The target is 50S ribosomal protein L30 from Candidatus Woesearchaeota, and the site poses a mixed chemical problem. Neighbouring aromatic rings lie in a loop, among polar side chains, backbone groups and a nearby acidic residue. A binder has to cover the greasy surface without stranding the polar groups around it. All structures and binding changes here come from computation, and none is confirmed by measurement.

Target sequence, possibly one domain of the full protein: MAKKKEISEELKLLKEKVKDGKAILGTERVLKQLRLGNLDRIFLASNCPSEVKKDLTINAGLVGATLIDLELSNEELGVLCKKNFFITVLGIVKE

Starting design, a 63-residue minibinder: QYNLSDKELEKLQQRGMGDEEGFEIVRKALSKFGPFENAREIKKALRNPKVRDEFIRVVLAYQ

In the starting model, binder M17 and A39 make backbone-to-backbone hydrogen bonds with target F86 and N84, respectively. Binder M17, E20, F23, N38 and A39 cover the target's N84–F86 loop. From the binder's third helix, R40 rests against target E75 and V79, while K43 forms a salt bridge with E75 and touches F86. From its first helix, K11 pairs with target E51, and Q14 reaches N47, P49 and T88. Every edit below is in the binder.

## Round 1: positions 10 and 23

With E10→D and F23→A, the predicted association of this binder with the target deteriorates sharply. E10, in the first helix, only grazes target N47, whereas F23, in the second, lies against target N84 and F85. The variant has no reliable bound arrangement, so its contacts cannot be read. Alanine removes an aromatic ring from the interface, which is the likelier cause, although the edits are not separated.

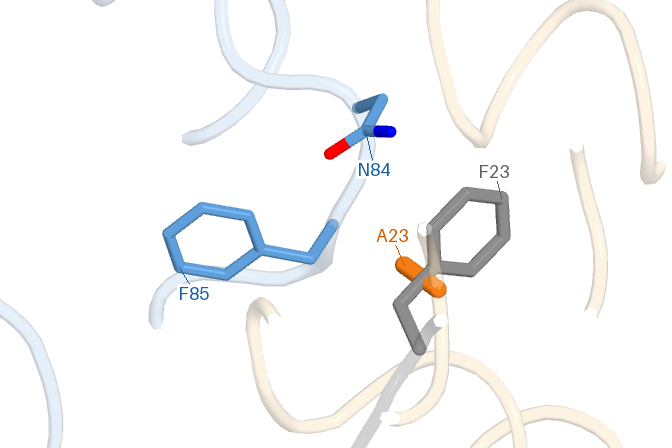
F23→A beside target N84 and F85, with the old side chain in gray, the new one in orange and target residues in blue. Only one of the repeated predictions is pictured each time, with dashes for its possible hydrogen bonds; only those that persist from model to model count as bonds in the text.

## Round 2: positions 19 and 24

Once D19→H and E24→L are in the sequence, affinity is predicted to be lower. D19, in the loop between the first two helices, brushes target F85, and histidine there brushes F86 as well. E24, in the second helix, makes a faint contact with target N84 that leucine does not keep. Leucine may be a poor substitute at a polar rim, but such marginal contacts explain little.

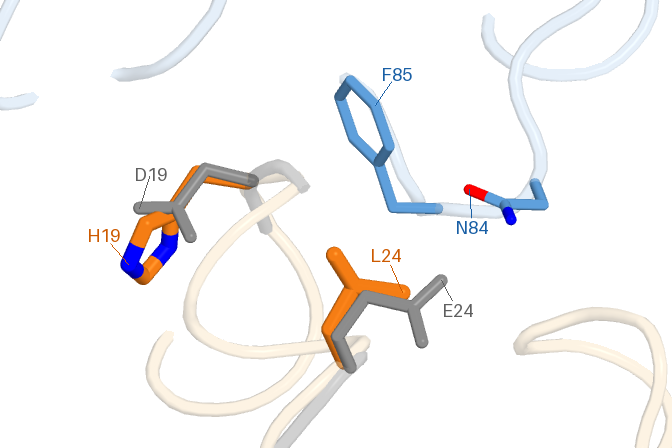
D19→H and E24→L with target N84 and F85.

## Round 3: positions 18 and 39

In silico, G18→Y with A39→W should greatly lower affinity for the target. G18 ends the first helix, just within reach of target G26, F85 and F86. A39, in the third helix, nestles against F85 and F86 while its backbone bonds to N84. The variant cannot be placed with confidence. A backbone hydrogen bond needs the chains close together, so tryptophan could plausibly force them apart, and tyrosine may add crowding of its own.

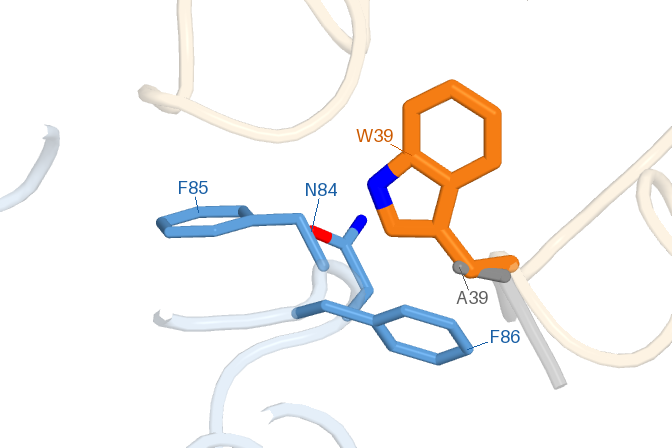
A39→W with target N84, F85 and F86.

## Round 4: positions 23 and 37

What F23→V and E37→R do, according to the prediction, is reduce binding severely. No dependable complex emerges. Valine is hydrophobic, but it is short and branched and probably cannot cover target N84 and F85 as the phenyl ring does. The other edit reverses a charge in the loop before the third helix, where E37 only skims N84, and may also contribute.

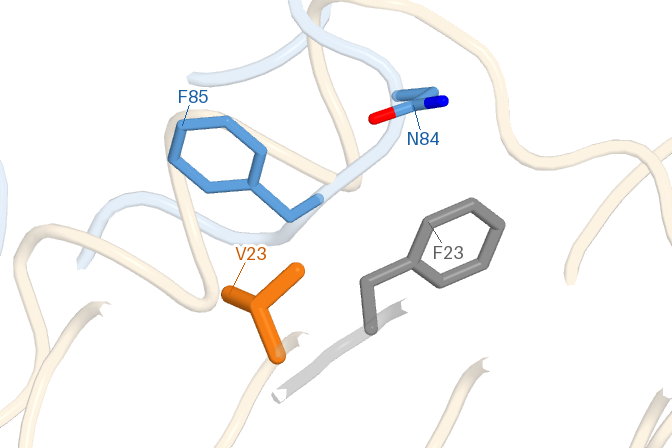
F23→V with target N84 and F85, the variant laid onto the earlier design's pose.

## Round 5: position 19

Put simply, D19→N is expected to make this binder stick to the target more tightly. The loop residue still only brushes target F85, and now F86 too, so no substantial new contact explains the gain. Asparagine keeps the size of aspartate but drops its charge, which may make it cheaper to hold near aromatic rings. Histidine is also largely neutral, yet it is bulkier and comes with a second edit in round 2. D19→N is carried forward into the best design so far.

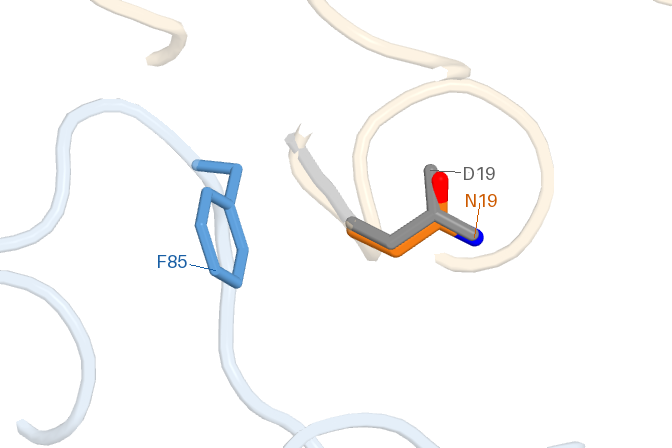
D19→N with target F85.

## Round 6: positions 18 and 39

Judged against the best design so far, G18→E with A39→P confers greatly diminished predicted binding. The model settles on no trustworthy placement. Proline has no backbone NH and restricts the local conformation, so it could disrupt the bond between binder position 39 and target N84. Glutamate adds a long, charged side chain near target G26, F85 and F86. Either edit could be responsible.

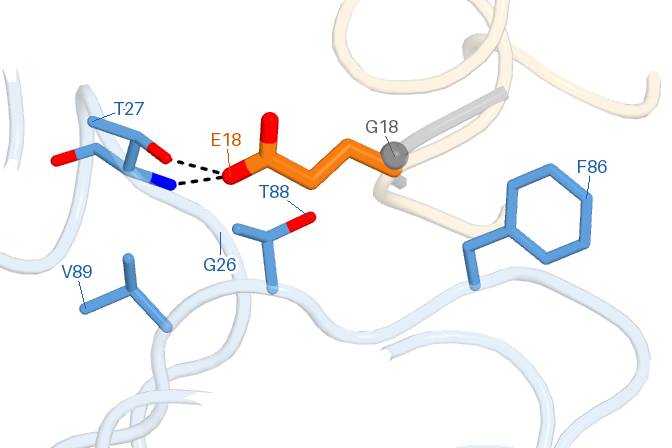
G18→E with target G26, T27, F86, T88 and V89.

## Round 7: position 43

With K43→E, the modelled association seems to deteriorate. Lysine, in the third helix, forms a salt bridge with target E75 and leans on F86. Glutamate keeps the F86 contact but loses the bridge and puts like charges near each other, the probable reason for the drop.

Contacts also shift along the binder's first helix. E10 trades a hydrogen bond with target N47 for contact with P49, Q14 gains a hydrogen bond to T27, and R15 gains a salt bridge with E28. These evidently do not make up the loss.

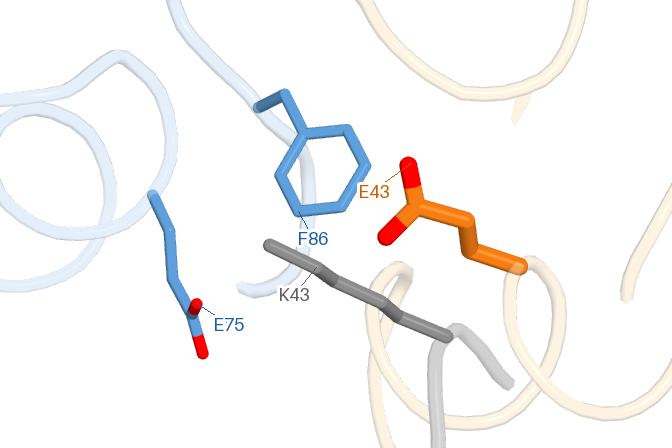
K43→E with target E75 and F86.

## Round 8: position 14

Once Q14→E is in the sequence, predicted affinity is about the same. In the best design so far, this first-helix glutamine hydrogen-bonds to the backbone of target N47 and lies against P49 and N74. Glutamate instead bonds to T27 and T88, whose hydroxyl groups are natural partners for a carboxylate. One set of contacts appears to replace another of similar value, and the edit is not kept.

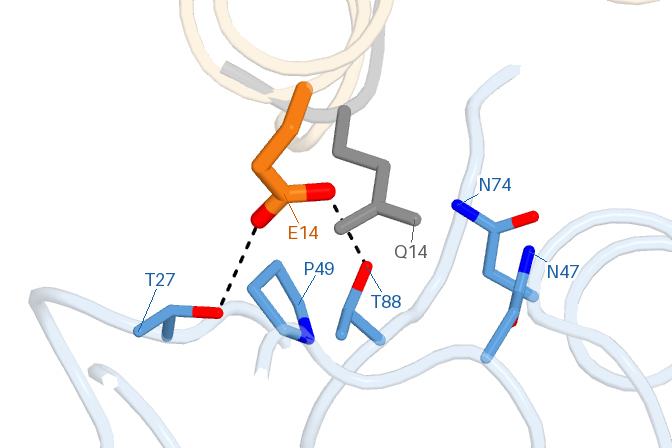
Q14→E with target T27, N47, P49, N74 and T88.

## Round 9: positions 18 and 39

In silico, G18→F with A39→Y should lower affinity by a wide margin. As in round 3, two very small residues become aromatic and no credible bound structure results. Rings might seem good partners for target F85 and F86, but they need room, and A39 already fits closely against both. Crowding is a reasonable inference, though its division between the two positions is unknown.

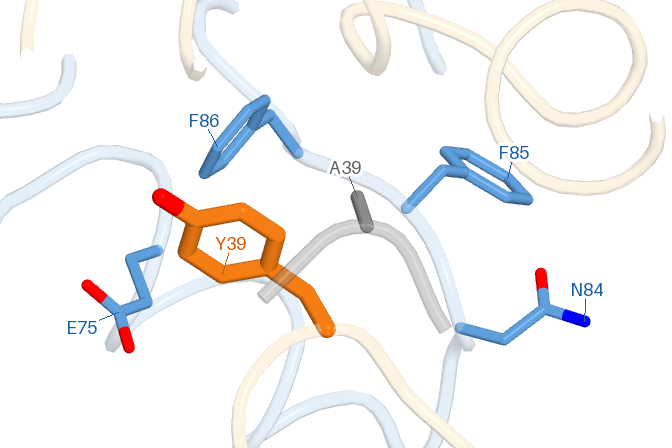
A39→Y with target E75, N84, F85 and F86.

## Round 10: position 23

What F23→H does, in the computed result, is reduce binding drastically. In the best design so far, F23 rests on target N84; with histidine, the binder's position becomes uncertain. This edit stands alone, so it shows that position 23 is sensitive in its own right. A smaller, more polar ring apparently cannot replace phenylalanine, whether in covering the target or in supporting the binder's own helices.

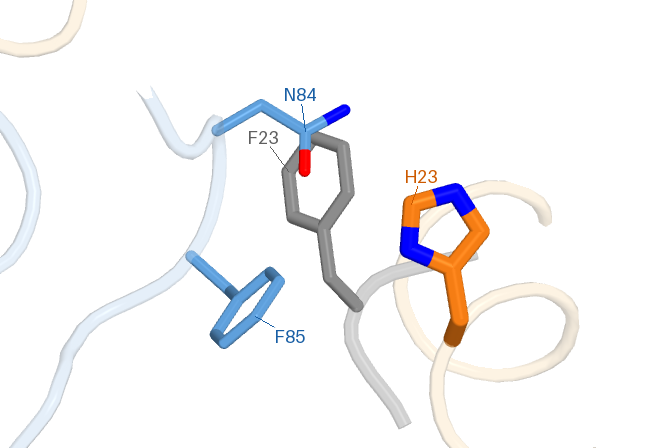
F23→H with target N84 and F85, the variant laid onto the earlier design's pose.

## Round 11: positions 23 and 37

Put simply, F23→S and E37→L are predicted to make this binder stick much less tightly. Again there is no reliable complex to inspect. Serine removes the ring that covers target N84, while leucine replaces a loop glutamate that hardly reaches that residue. Given round 10, losing phenylalanine is probably enough to explain the result, which says little about position 37.

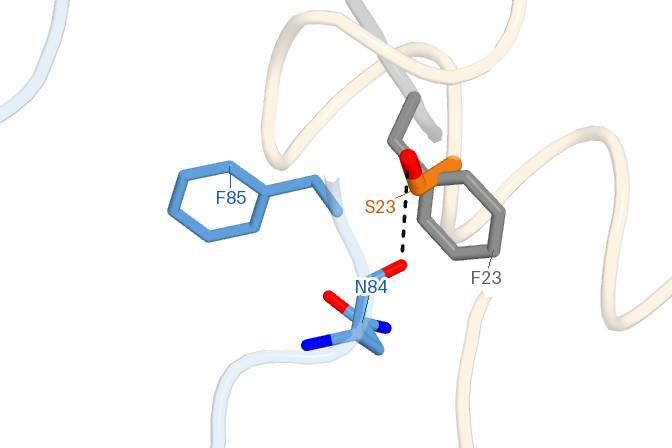
F23→S with target N84 and F85.

## Round 12: positions 18 and 20

Judged against the best design so far, G18→Y with E20→L confers far weaker predicted binding. E20, in the second helix, lies against target F85, and leucine looks chemically reasonable there, but the variant yields no convincing placement. This time A39 is untouched, which raises the suspicion that a ring at position 18 is itself too bulky beside target G26, F85 and F86. The leucine cannot be cleared, however.

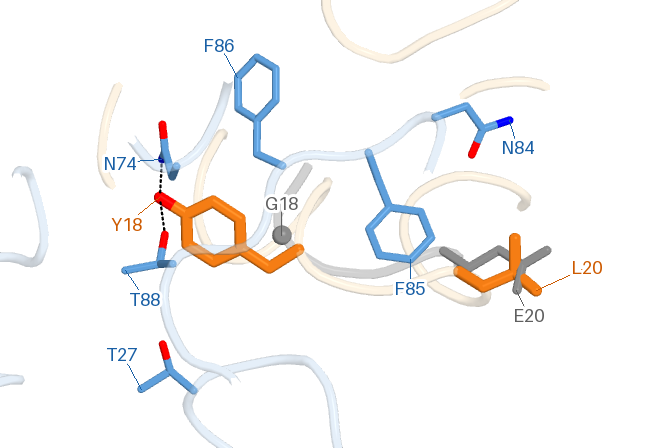
G18→Y and E20→L with target T27, N74, N84, F85, F86 and T88.

## Round 13: positions 14 and 16

With Q14→N and G16→A, the predicted association improves. The shorter amide at position 14 gives up the bond to the target's N47 backbone and the contact with P49, and it hydrogen-bonds to N74, which glutamine merely leans on. Binder E10 also loses its bond to N47.

Position 16 has no lasting target contact before or after, but alanine favors a helix more than glycine and may steady the first helix. The gain could come from either edit, and both are carried forward.

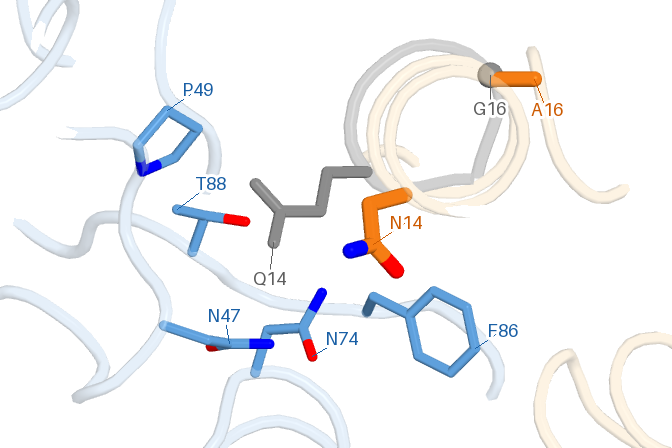
Q14→N and G16→A with target N47, P49, N74, F86 and T88.

## Round 14: positions 13 and 20

Once Q13→L and E20→Q are in the sequence, affinity is expected to be higher. Q13, in the first helix, only grazes target F86, whereas leucine settles against the ring, a good hydrophobic match. Glutamine at position 20 keeps the contact with target F85, sheds a charge and adds a hydrogen bond to N84. Binder R40 loses its contact with target E75. Both edits make chemical sense and both are carried forward, with their separate shares unknown.

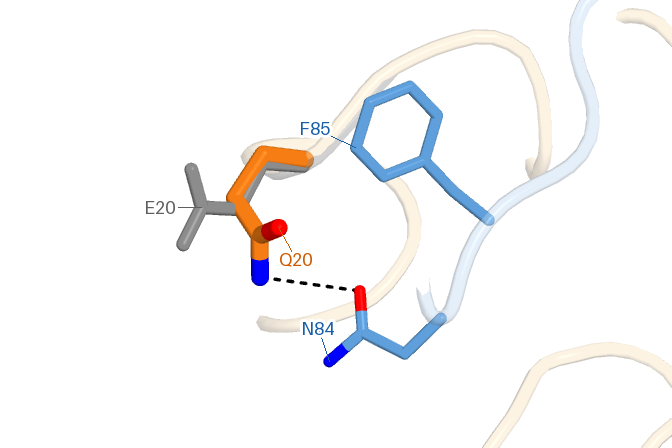
E20→Q with target N84 and F85.

## Round 15: positions 18 and 19

In silico, G18→D with N19→T should leave affinity essentially unaltered. Aspartate goes beyond glycine's faint contacts, hydrogen-bonding to both the backbone and the side chains of target T27 and T88. Threonine at position 19 still brushes F85 but no longer F86.

Position 18 can therefore accept a short polar side chain, at least in this setting. The new bonds may only repay the cost of taking a carboxylate out of water, or the loss of N19 may offset them. Neither edit is kept.

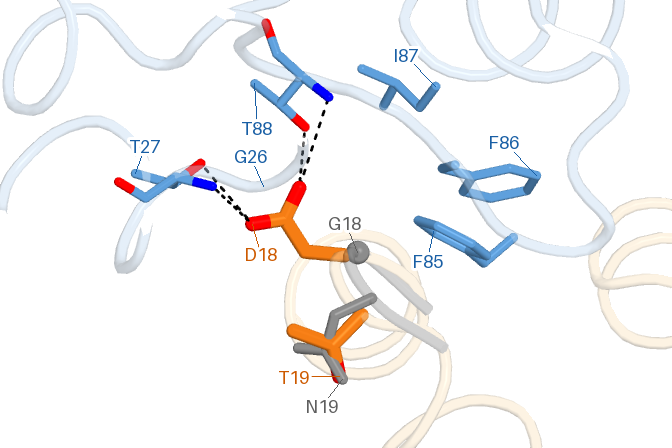
G18→D and N19→T with target G26, T27, F85, F86, I87 and T88.

## Round 16: positions 20 and 38

What Q20→T and N38→Y do, by prediction, is reduce binding steeply. Threonine still touches target F85 but loses glutamine's hydrogen bond to N84. Position 38, in the loop before the third helix, lies against N84 as either asparagine or tyrosine. Binder R40 regains contact with target E75, while K43 no longer lies as snugly against it. The missing bond and extra bulk beside N84 may both matter, but the contacts do not fully explain so large a drop.

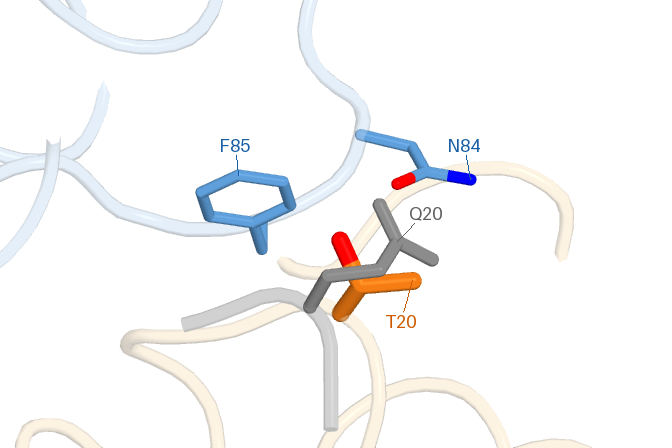
Q20→T with target N84 and F85.

## What the target wants

The best design overall comes from round 14. It carries Q13→L, Q14→N, G16→A, D19→N and E20→Q, has a confidently modelled interface, and is predicted to bind far better than the start.

Final design: QYNLSDKELEKLLNRAMGNQEGFEIVRKALSKFGPFENAREIKKALRNPKVRDEFIRVVLAYQ

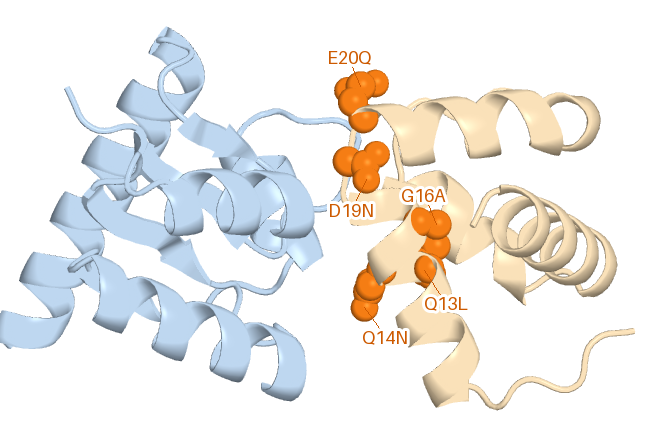
The whole final complex, with the target in pale blue, the binder in pale orange and side chains that differ from the start as orange spheres.

The predictions favor a close fit around the target's N84–F86 loop, held by backbone hydrogen bonds from binder M17 and A39. Keep phenylalanine at binder position 23 and, on the evidence of paired edits, a small residue at 39. Hydrophobic L13 and M17 suit target F86. Lysine at 43 supplies a positive partner for target E75, with R40 resting on V79 nearby.

Around this core, the favored side chains are neutral amides: N14 bonding to target N74, N19 near the aromatic rings, Q20 bonding to N84, and N38 lying against it. Of these, only N19 shows a gain in isolation. Alanine at 16 may help through the helix itself.

The predictions argue against an acid at 43 and against smaller or more polar replacements for F23. Also avoid, with the caution due to paired edits, aromatic residues at 18 or 39, glutamate at 18 with proline at 39, and threonine at 20 with tyrosine at 38. New hydrogen bonds to target T27 and T88 are within reach, but they bring no net predicted gain in these designs.